The target is a cystatin domain-containing protein from Mesangiospermae.

Target sequence: MARKSGSLVGGWKPIEDIKDPHVQELGEFAVSEHNKEAKKNLKFDQVVRGDTQVVSGLKYRLVVTAKDGSVKNEYEAIVWEKAWLGFKNLTSFKQL

Starting antibody Fv, numbered sequentially along each chain: VH: EVQLVESGGGLVQPGGSLRLSCAASGFTFRSYDMSWVRQAPGKGLEWVSLILSAGYSFYADSVKGRFIISRDNSKNTLYLQMNSLRAEDTAVYYCARVTRKGRMDVWGQGTTVTVSS VL: DIQLTQSPSFLSASVGDRVTITCRASQGIGSALAWYQQKPGKAPKLLIYGASSLQSGVPSRFSGSGSGTEFKLTISSLQPEDFATYYCQQYYDLFATTFGQGTRLEIK

Here is the predicted structure of the unmutated complex.
Amino acid sequence: MARKSGSLVGGWKPIEDIKDPHVQELGEFAVSEHNKEAKKNLKFDQVVRGDTQVVSGLKYRLVVTAKDGSVKNEYEAIVWEKAWLGFKNLTSFKQL
Amino acid sequence: EVQLVESGGGLVQPGGSLRLSCAASGFTFRSYDMSWVRQAPGKGLEWVSLILSAGYSFYADSVKGRFIISRDNSKNTLYLQMNSLRAEDTAVYYCARVTRKGRMDVWGQGTTVTVSS
Amino acid sequence: DIQLTQSPSFLSASVGDRVTITCRASQGIGSALAWYQQKPGKAPKLLIYGASSLQSGVPSRFSGSGSGTEFKLTISSLQPEDFATYYCQQYYDLFATTFGQGTRLEIK
Repeated sequence: MARKSGSLVGGWKPIEDIKDPHVQELGEFAVSEHNKEAKKNLKFDQVVRGDTQVVSGLKYRLVVTAKDGSVKNEYEAIVWEKAWLGFKNLTSFKQL
Repeated sequence: EVQLVESGGGLVQPGGSLRLSCAASGFTFRSYDMSWVRQAPGKGLEWVSLILSAGYSFYADSVKGRFIISRDNSKNTLYLQMNSLRAEDTAVYYCARVTRKGRMDVWGQGTTVTVSS
Repeated sequence: DIQLTQSPSFLSASVGDRVTITCRASQGIGSALAWYQQKPGKAPKLLIYGASSLQSGVPSRFSGSGSGTEFKLTISSLQPEDFATYYCQQYYDLFATTFGQGTRLEIK
């Protein structure tokens, strides 16, 4: 059964170029914002996969790796961005 | 040098189809949003369509359901498939690069579409 | 859709004059407004973005101001090469961006 990815599943479309500098910057933003909100000191490593969704802007659902001390863990972050307005906001961050 | 070159314009009858191309060079095409803007003879600028680097597409109401914007990042080329053409679609069609901050900072020189019996 | 209305639609002025073109939005758009210059037979050229930021390579006699619903483009000392049509554009709603109807500037 051939399914077109992203069009029918939660409205999320996979990010083709995960190494795009902007995608990596959003991952770094998410870790930084989480550190401020949760009073943590995670060290951003990279975005390893993610999706986008069209809303009133774009939502990014990113899986990032970050170090908690010497241990590297995976986290899911949701960032809402309207880049043309200079707006971005971390709406969710959780360890996987 | 950043450059956009449109092609594929011409004379077509009402109800016909054309595909416009916009060849991009001098920048990382896949990283930019791209747009089509048209200008009817003696008239102002009218936004037609936008395609994001992420691949989502948006259309002006006047062309929705008739026009399809697309991009081929491997060929650095933007397309506009125009179907069910009407006389009011007669215009010069420009492609434009849209920065992540929303401005159209580079424009092509345009290609002319004439829809006439 | 966010409508943009420019005034005046037509302006005749002399070299050396200070001219001001106004763009009014049907709702607040913050500073997400750009100005373009278009000369006859040529593609539009970005002049101003973010309401007041000058695009690289644009002469300093061009300036922009405003926020919310009212915006102005000013040419401080009109030059013969400034004969053109000027358009404002809102990109507050990037997915449904719109242009003003244009202001044609002629040299007396």

Every structure and binding effect here is a model's prediction, and none is an experimental finding.

## Step 1: VH 100 and VL 92

We begin with VH arginine 100 to asparagine and VL tyrosine 92 to arginine. With both in place, predicted binding is far weaker than for the starting design, our current lead. In that lead, VH Arg100 in CDR-H3 rests against target His22 and Ala83, and VL Tyr92 in CDR-L3 against target Leu85. Both make backbone hydrogen bonds with target Trp84. The variant cannot be placed reliably, and we cannot apportion the blame.

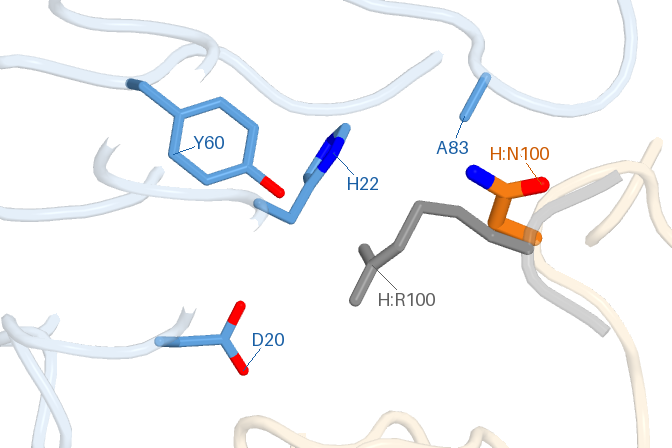
VH arginine 100 to asparagine, overlaid on the earlier pose, with the old side chain gray, the new one orange, and target Asp20, His22, Tyr60 and Ala83 blue. Only one of the repeated predictions is pictured each time, with dashes for its possible hydrogen bonds; the text goes by what most predictions agree on, which may be fewer bonds.

## Step 2: VH 56 and VH 100

Next come VH tyrosine 56 to phenylalanine and VH arginine 100 to glutamate: a large predicted regression from the current lead. VH Tyr56, in CDR-H2, lies against target Lys13, Thr52, Val54 and Leu58 and hydrogen-bonds to that threonine. Phenylalanine lacks its hydroxyl, while glutamate brings negative charge near target Asp20. Either could hurt, but no dependable pose emerges to tell us.

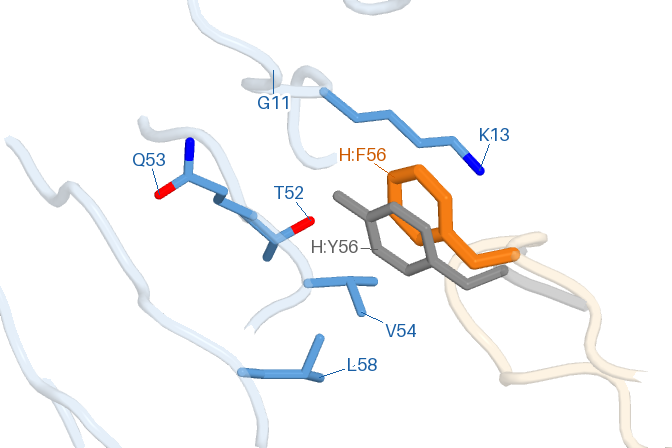
VH tyrosine 56 to phenylalanine, overlaid on the earlier pose beside target Lys13, Thr52, Val54 and Leu58.

## Step 3: VL 95

Consider VL phenylalanine 95 to proline. Relative to the current lead, computed affinity is sharply lowered. The original CDR-L3 ring sits against target Gly57 and Trp84. Proline removes that aromatic surface and constrains the backbone, which may be why the model finds no convincing fit.

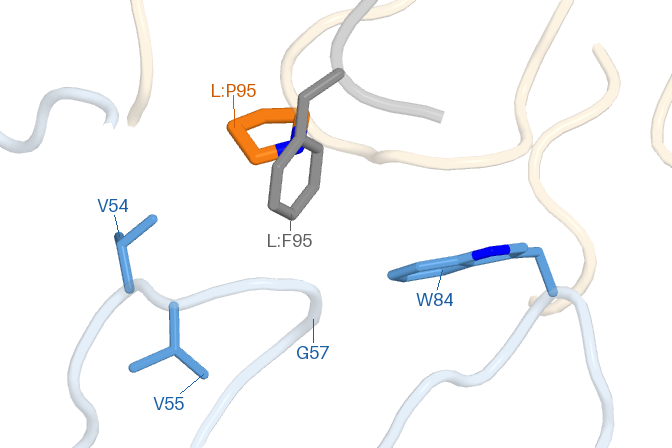
VL phenylalanine 95 to proline, with target Val54, Val55, Gly57 and Trp84.

## Step 4: VH 100 and VL 92

With VH arginine 100 to tyrosine and VL tyrosine 92 to phenylalanine, the target is predicted to be engaged far worse than by the current lead. Both original residues hydrogen-bond to target Trp84, and the variant's placement is uncertain. Losing arginine is the bigger chemical difference, though this pair cannot isolate its effect.

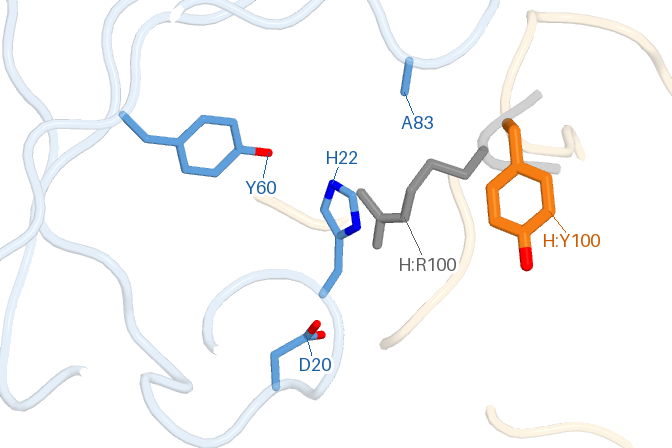
VH arginine 100 to tyrosine, overlaid on the earlier pose near target Asp20, His22, Tyr60 and Ala83.

## Step 5: VL 94 and VL 95

Now take VL leucine 94 to valine with VL phenylalanine 95 to tyrosine. By the model's reckoning, this is a much weaker binder than the current lead. Both original side chains lean on target Trp84. Valine has less reach and tyrosine adds a polar tip, so that packing may suffer, but we have no trustworthy pose to inspect.

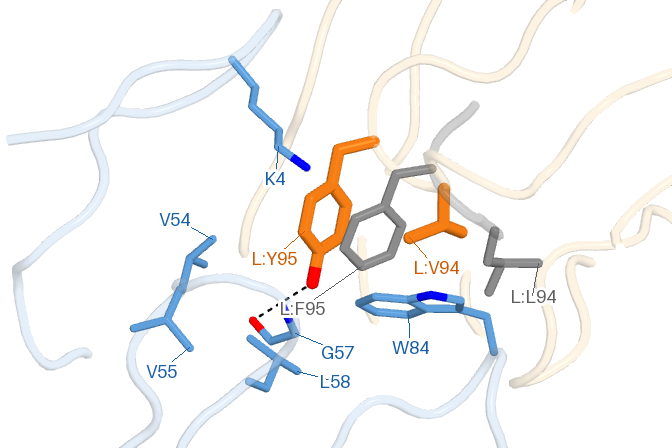
VL leucine 94 to valine and phenylalanine 95 to tyrosine, with target Val54, Gly57, Leu58 and Trp84.

## Step 6: VH 55 and VH 101

As a result of VH glycine 55 to tyrosine and VH lysine 101 to isoleucine, much of the current lead's predicted affinity is lost. VH Gly55 only grazes target Lys13, and VH Lys101 only brushes target Ala83 and Trp84. Such faint contacts do not explain why the variant has no reliable placement.

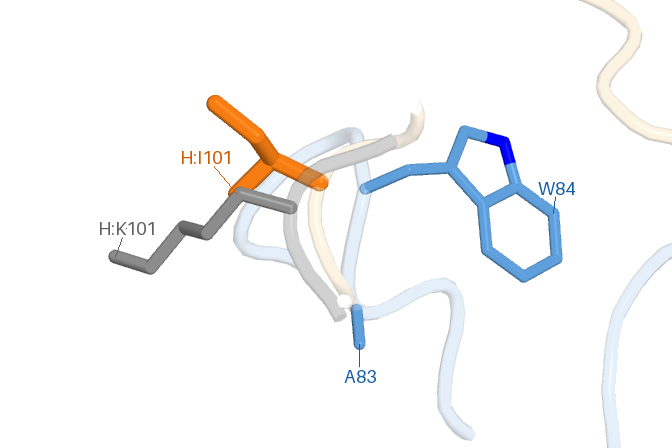
VH lysine 101 to isoleucine, overlaid on the earlier pose beside target Ala83 and Trp84.

## Step 7: VL 95

With VL phenylalanine 95 to tyrosine alone, modelled binding is weaker than for the current lead. The ring still meets target Gly57 and Trp84, and adds a hydrogen bond to that glycine's backbone. Elsewhere, VH Ser31 gains a hydrogen bond to target Asp20, and VL Tyr91 engages target Trp84. So added contacts need not mean a better design; perhaps burying the hydroxyl costs more than it returns. The loss is smaller than in step 5, suggesting that VL Val94 adds to the damage there.

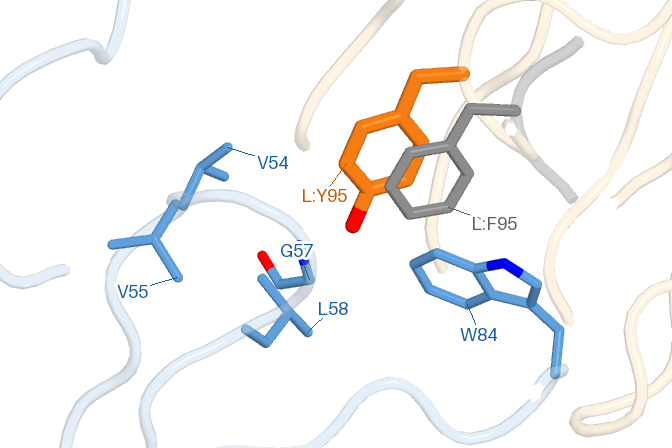
VL phenylalanine 95 to tyrosine, with target Val54, Gly57, Leu58 and Trp84.

## Step 8: VH 100

Our next entry is VH arginine 100 to valine: a steep computed regression from the current lead, with no credible pose. This time the position is isolated. A short, branched side chain probably cannot reproduce arginine's fit against target His22 and Ala83, and may unsettle the backbone bond to target Trp84.

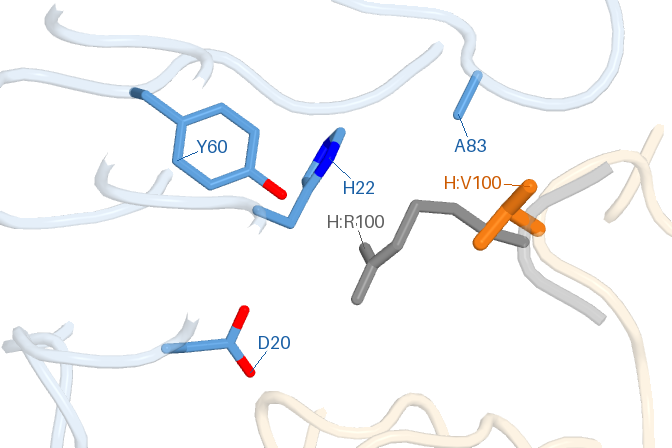
VH arginine 100 to valine, overlaid on the earlier pose near target Asp20, His22, Tyr60 and Ala83.

## Step 9: VL 91

Consider VL tyrosine 91 to glutamine. Predicted affinity falls below that of the current lead. The tyrosine just skims target Trp84, and glutamine makes similarly faint contact with target Trp84 and Leu85. The contacts leave the loss unexplained, although the ring might help shape CDR-L3.

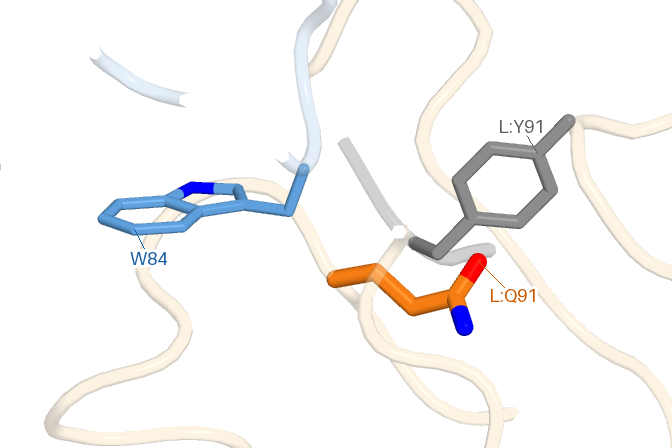
VL tyrosine 91 to glutamine, beside target Trp84.

## Step 10: VH 100

With VH arginine 100 to threonine in place, the model has the target engaged far worse than by the current lead. Arginine's contacts with target His22, Ala83 and Trp84 give way to an uncertain pose. Threonine is shaped like valine but carries a hydroxyl, so polarity alone seems no substitute for length and positive charge.

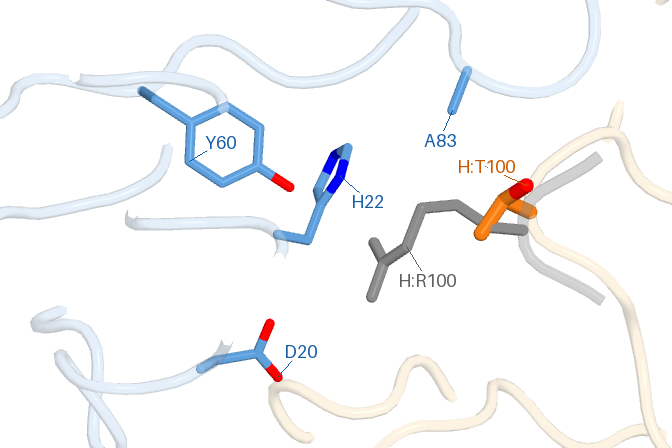
VH arginine 100 to threonine, overlaid on the earlier pose near target Asp20, His22, Tyr60 and Ala83.

## Step 11: VL 92 and VL 95

Here we have VL tyrosine 92 to leucine and VL phenylalanine 95 to threonine. The model rates this a far weaker binder than the current lead and cannot settle its position. The rings that cover target Leu85, Gly57 and Trp84 are gone, and smaller side chains plausibly leave gaps, though we cannot separate the two changes.

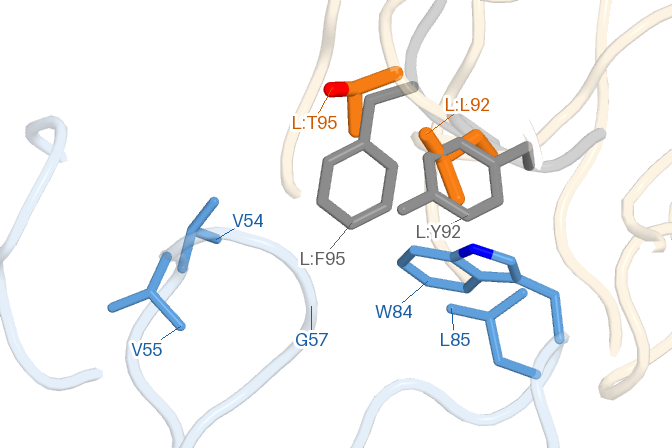
VL tyrosine 92 to leucine and phenylalanine 95 to threonine, with target Val54, Gly57, Trp84 and Leu85.

## Step 12: VH 56

As a result of VH tyrosine 56 to tryptophan, predicted affinity is gained, and this variant becomes the current lead. Tryptophan keeps the packing against target Lys13, Thr52 and Val54 and a hydrogen bond to that threonine, and also reaches target Lys4 and Gln53. It gives up target Leu58 and the bond to the threonine's backbone, while VH Ala54 loses its backbone bond to target Lys13. The broader ring apparently more than compensates.

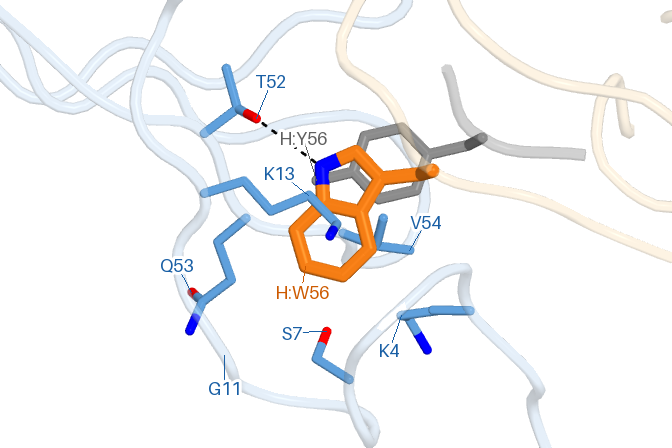
VH tyrosine 56 to tryptophan, with target Lys4, Lys13, Thr52, Gln53 and Val54.

## Step 13: VH 103

With VH arginine 103 to glycine added, predicted binding is stronger than for the current lead, so we carry it forward. Neither residue makes lasting contact with the target. Yet VH Ser31 gains a hydrogen bond to target Asp20, and VH Arg100 gains one to target His22. The effect looks indirect: removing a bulky, charged side chain may let CDR-H3 settle more favorably.

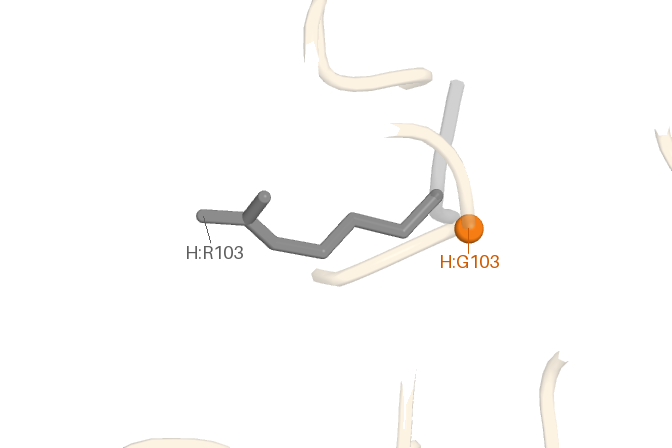
VH arginine 103 to glycine, with no target residue close enough to draw.

## Step 14: VH 54 and VH 100

Next are VH alanine 54 to valine and VH arginine 100 to asparagine: a large modelled regression from the current lead, without a dependable pose. VH Ala54 has only glancing contacts, whereas VH Arg100 now forms a salt bridge with target Asp20 alongside its bonds to target His22 and Trp84. Given steps 8 and 10, losing arginine is the likelier cause.

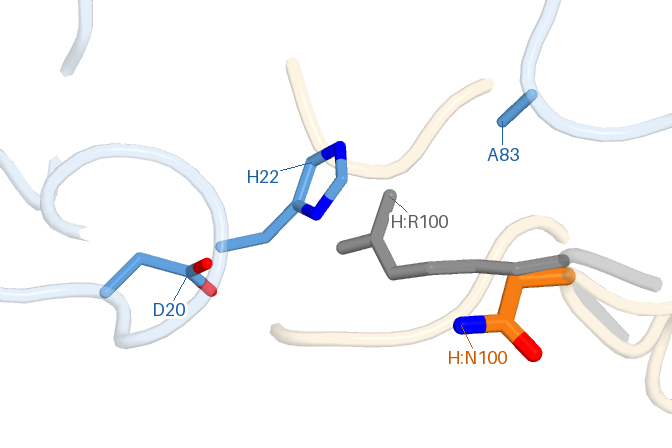
VH arginine 100 to asparagine, overlaid on the earlier pose near target Asp20, His22 and Ala83.

## Step 15: VL 94

Consider VL leucine 94 to methionine. Computed affinity is about level with the current lead, which stays in place. Both side chains rest against target Trp84, so flexible, nonpolar methionine appears to do much the same job as leucine.

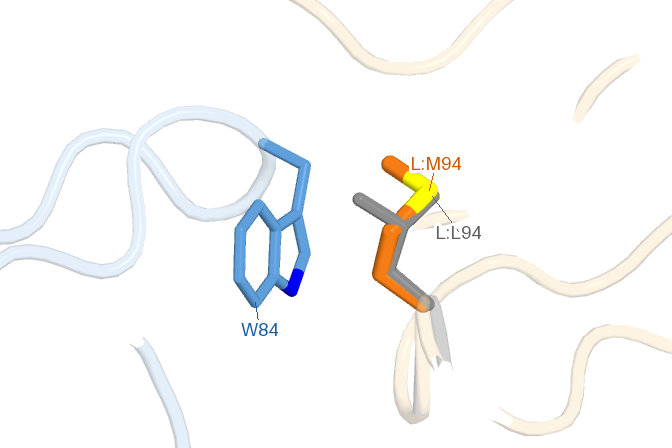
VL leucine 94 to methionine, beside target Trp84.

## Step 16: VH 54 and VL 94

With VH alanine 54 to valine and VL leucine 94 to methionine, the target is predicted to be engaged better than by the current lead, and we keep both. Where alanine merely brushes target Lys13, Thr52 and Leu58, valine sits against that threonine. VL Met94 maintains contact with target Trp84. Since methionine alone makes little difference, valine's extra nonpolar bulk probably supplies the gain, though the two could cooperate.

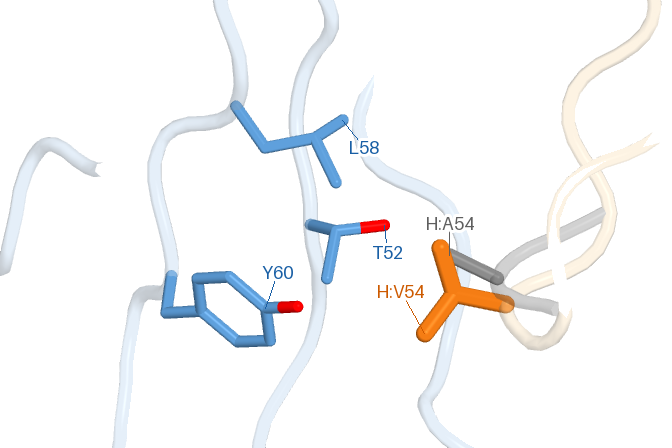
VH alanine 54 to valine, with target Thr52, Leu58 and Tyr60.

## Step 17: VH 55

By the model's reckoning, the VH glycine 55 to glutamine variant is about as good a binder as the current lead, and it is not retained. Glycine hardly meets target Lys13, while glutamine makes a backbone hydrogen bond to it and also bonds to target Glu16. These bonds may simply replace ones made with water.

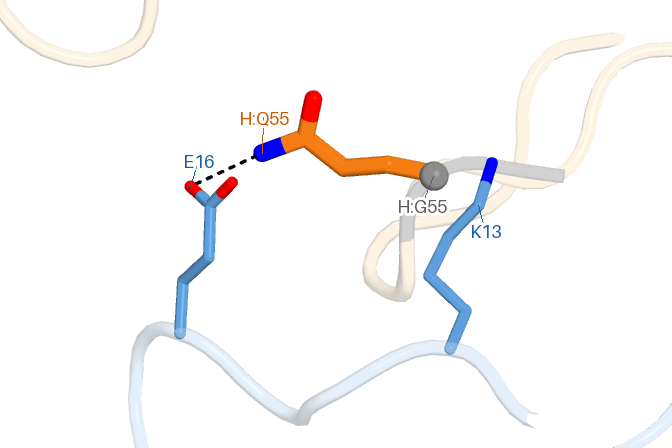
VH glycine 55 to glutamine, with target Lys13 and Glu16.

## Step 18: VH 56

As a result of VH tryptophan 56 to tyrosine, predicted affinity is lost, and the current lead stands. Tyrosine recovers its packing against target Thr52 and Leu58 and its bond to that threonine's backbone. However, tryptophan's contact with target Ser7 disappears, and VH Val54 no longer presses on target Thr52. As in step 12, the larger ring seems to suit this surface better.

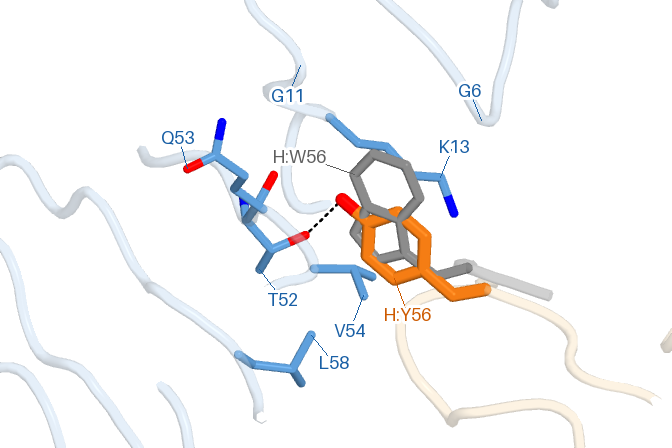
VH tryptophan 56 to tyrosine, with target Lys13, Thr52, Val54 and Leu58.

## What the predictions favor

The best design overall comes from step 16 and is predicted to bind far better than the start. It carries VH alanine 54 to valine, VH tyrosine 56 to tryptophan, VH arginine 103 to glycine and VL leucine 94 to methionine, and its interface is modelled with confidence.

Final design: VH: EVQLVESGGGLVQPGGSLRLSCAASGFTFRSYDMSWVRQAPGKGLEWVSLILSVGWSFYADSVKGRFIISRDNSKNTLYLQMNSLRAEDTAVYYCARVTRKGGMDVWGQGTTVTVSS VL: DIQLTQSPSFLSASVGDRVTITCRASQGIGSALAWYQQKPGKAPKLLIYGASSLQSGVPSRFSGSGSGTEFKLTISSLQPEDFATYYCQQYYDMFATTFGQGTRLEIK

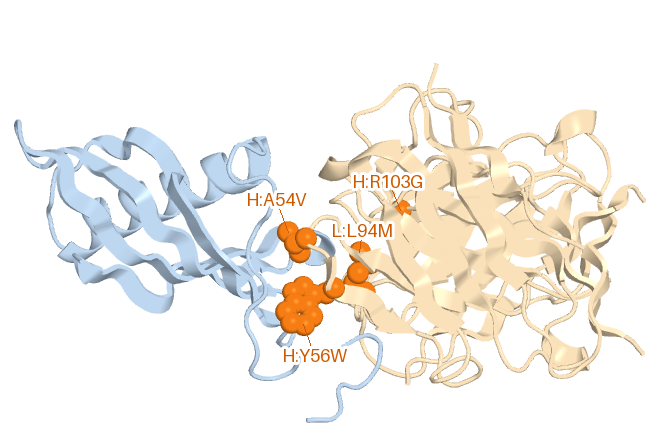
The whole final complex, with the target pale blue, the binder pale orange and side chains that differ from the start as orange spheres.

So what does this target want? Around target Trp84 and Leu85, the predictions favor an aromatic, largely nonpolar cradle: VL Tyr91, Tyr92 and Phe95, with leucine or methionine at VL 94. Beside it they favor arginine at VH 100, bonding to target His22 and the backbone of target Trp84, with glycine nearby at VH 103.

Around target Thr52, Val54 and Leu58, they favor broad packing from VH Trp56 and VH Val54. VH Leu52 and Phe58 complete that patch, and VH Arg30 and Ser31 pair with target Asp17 and Asp20, though these binder positions go untested.

The predictions argue against replacing VH Arg100, removing the CDR-L3 rings or adding a hydroxyl to VL Phe95. They also caution against choosing a change for its hydrogen bonds alone, since extra bonds here accompany better, unchanged and worse designs alike.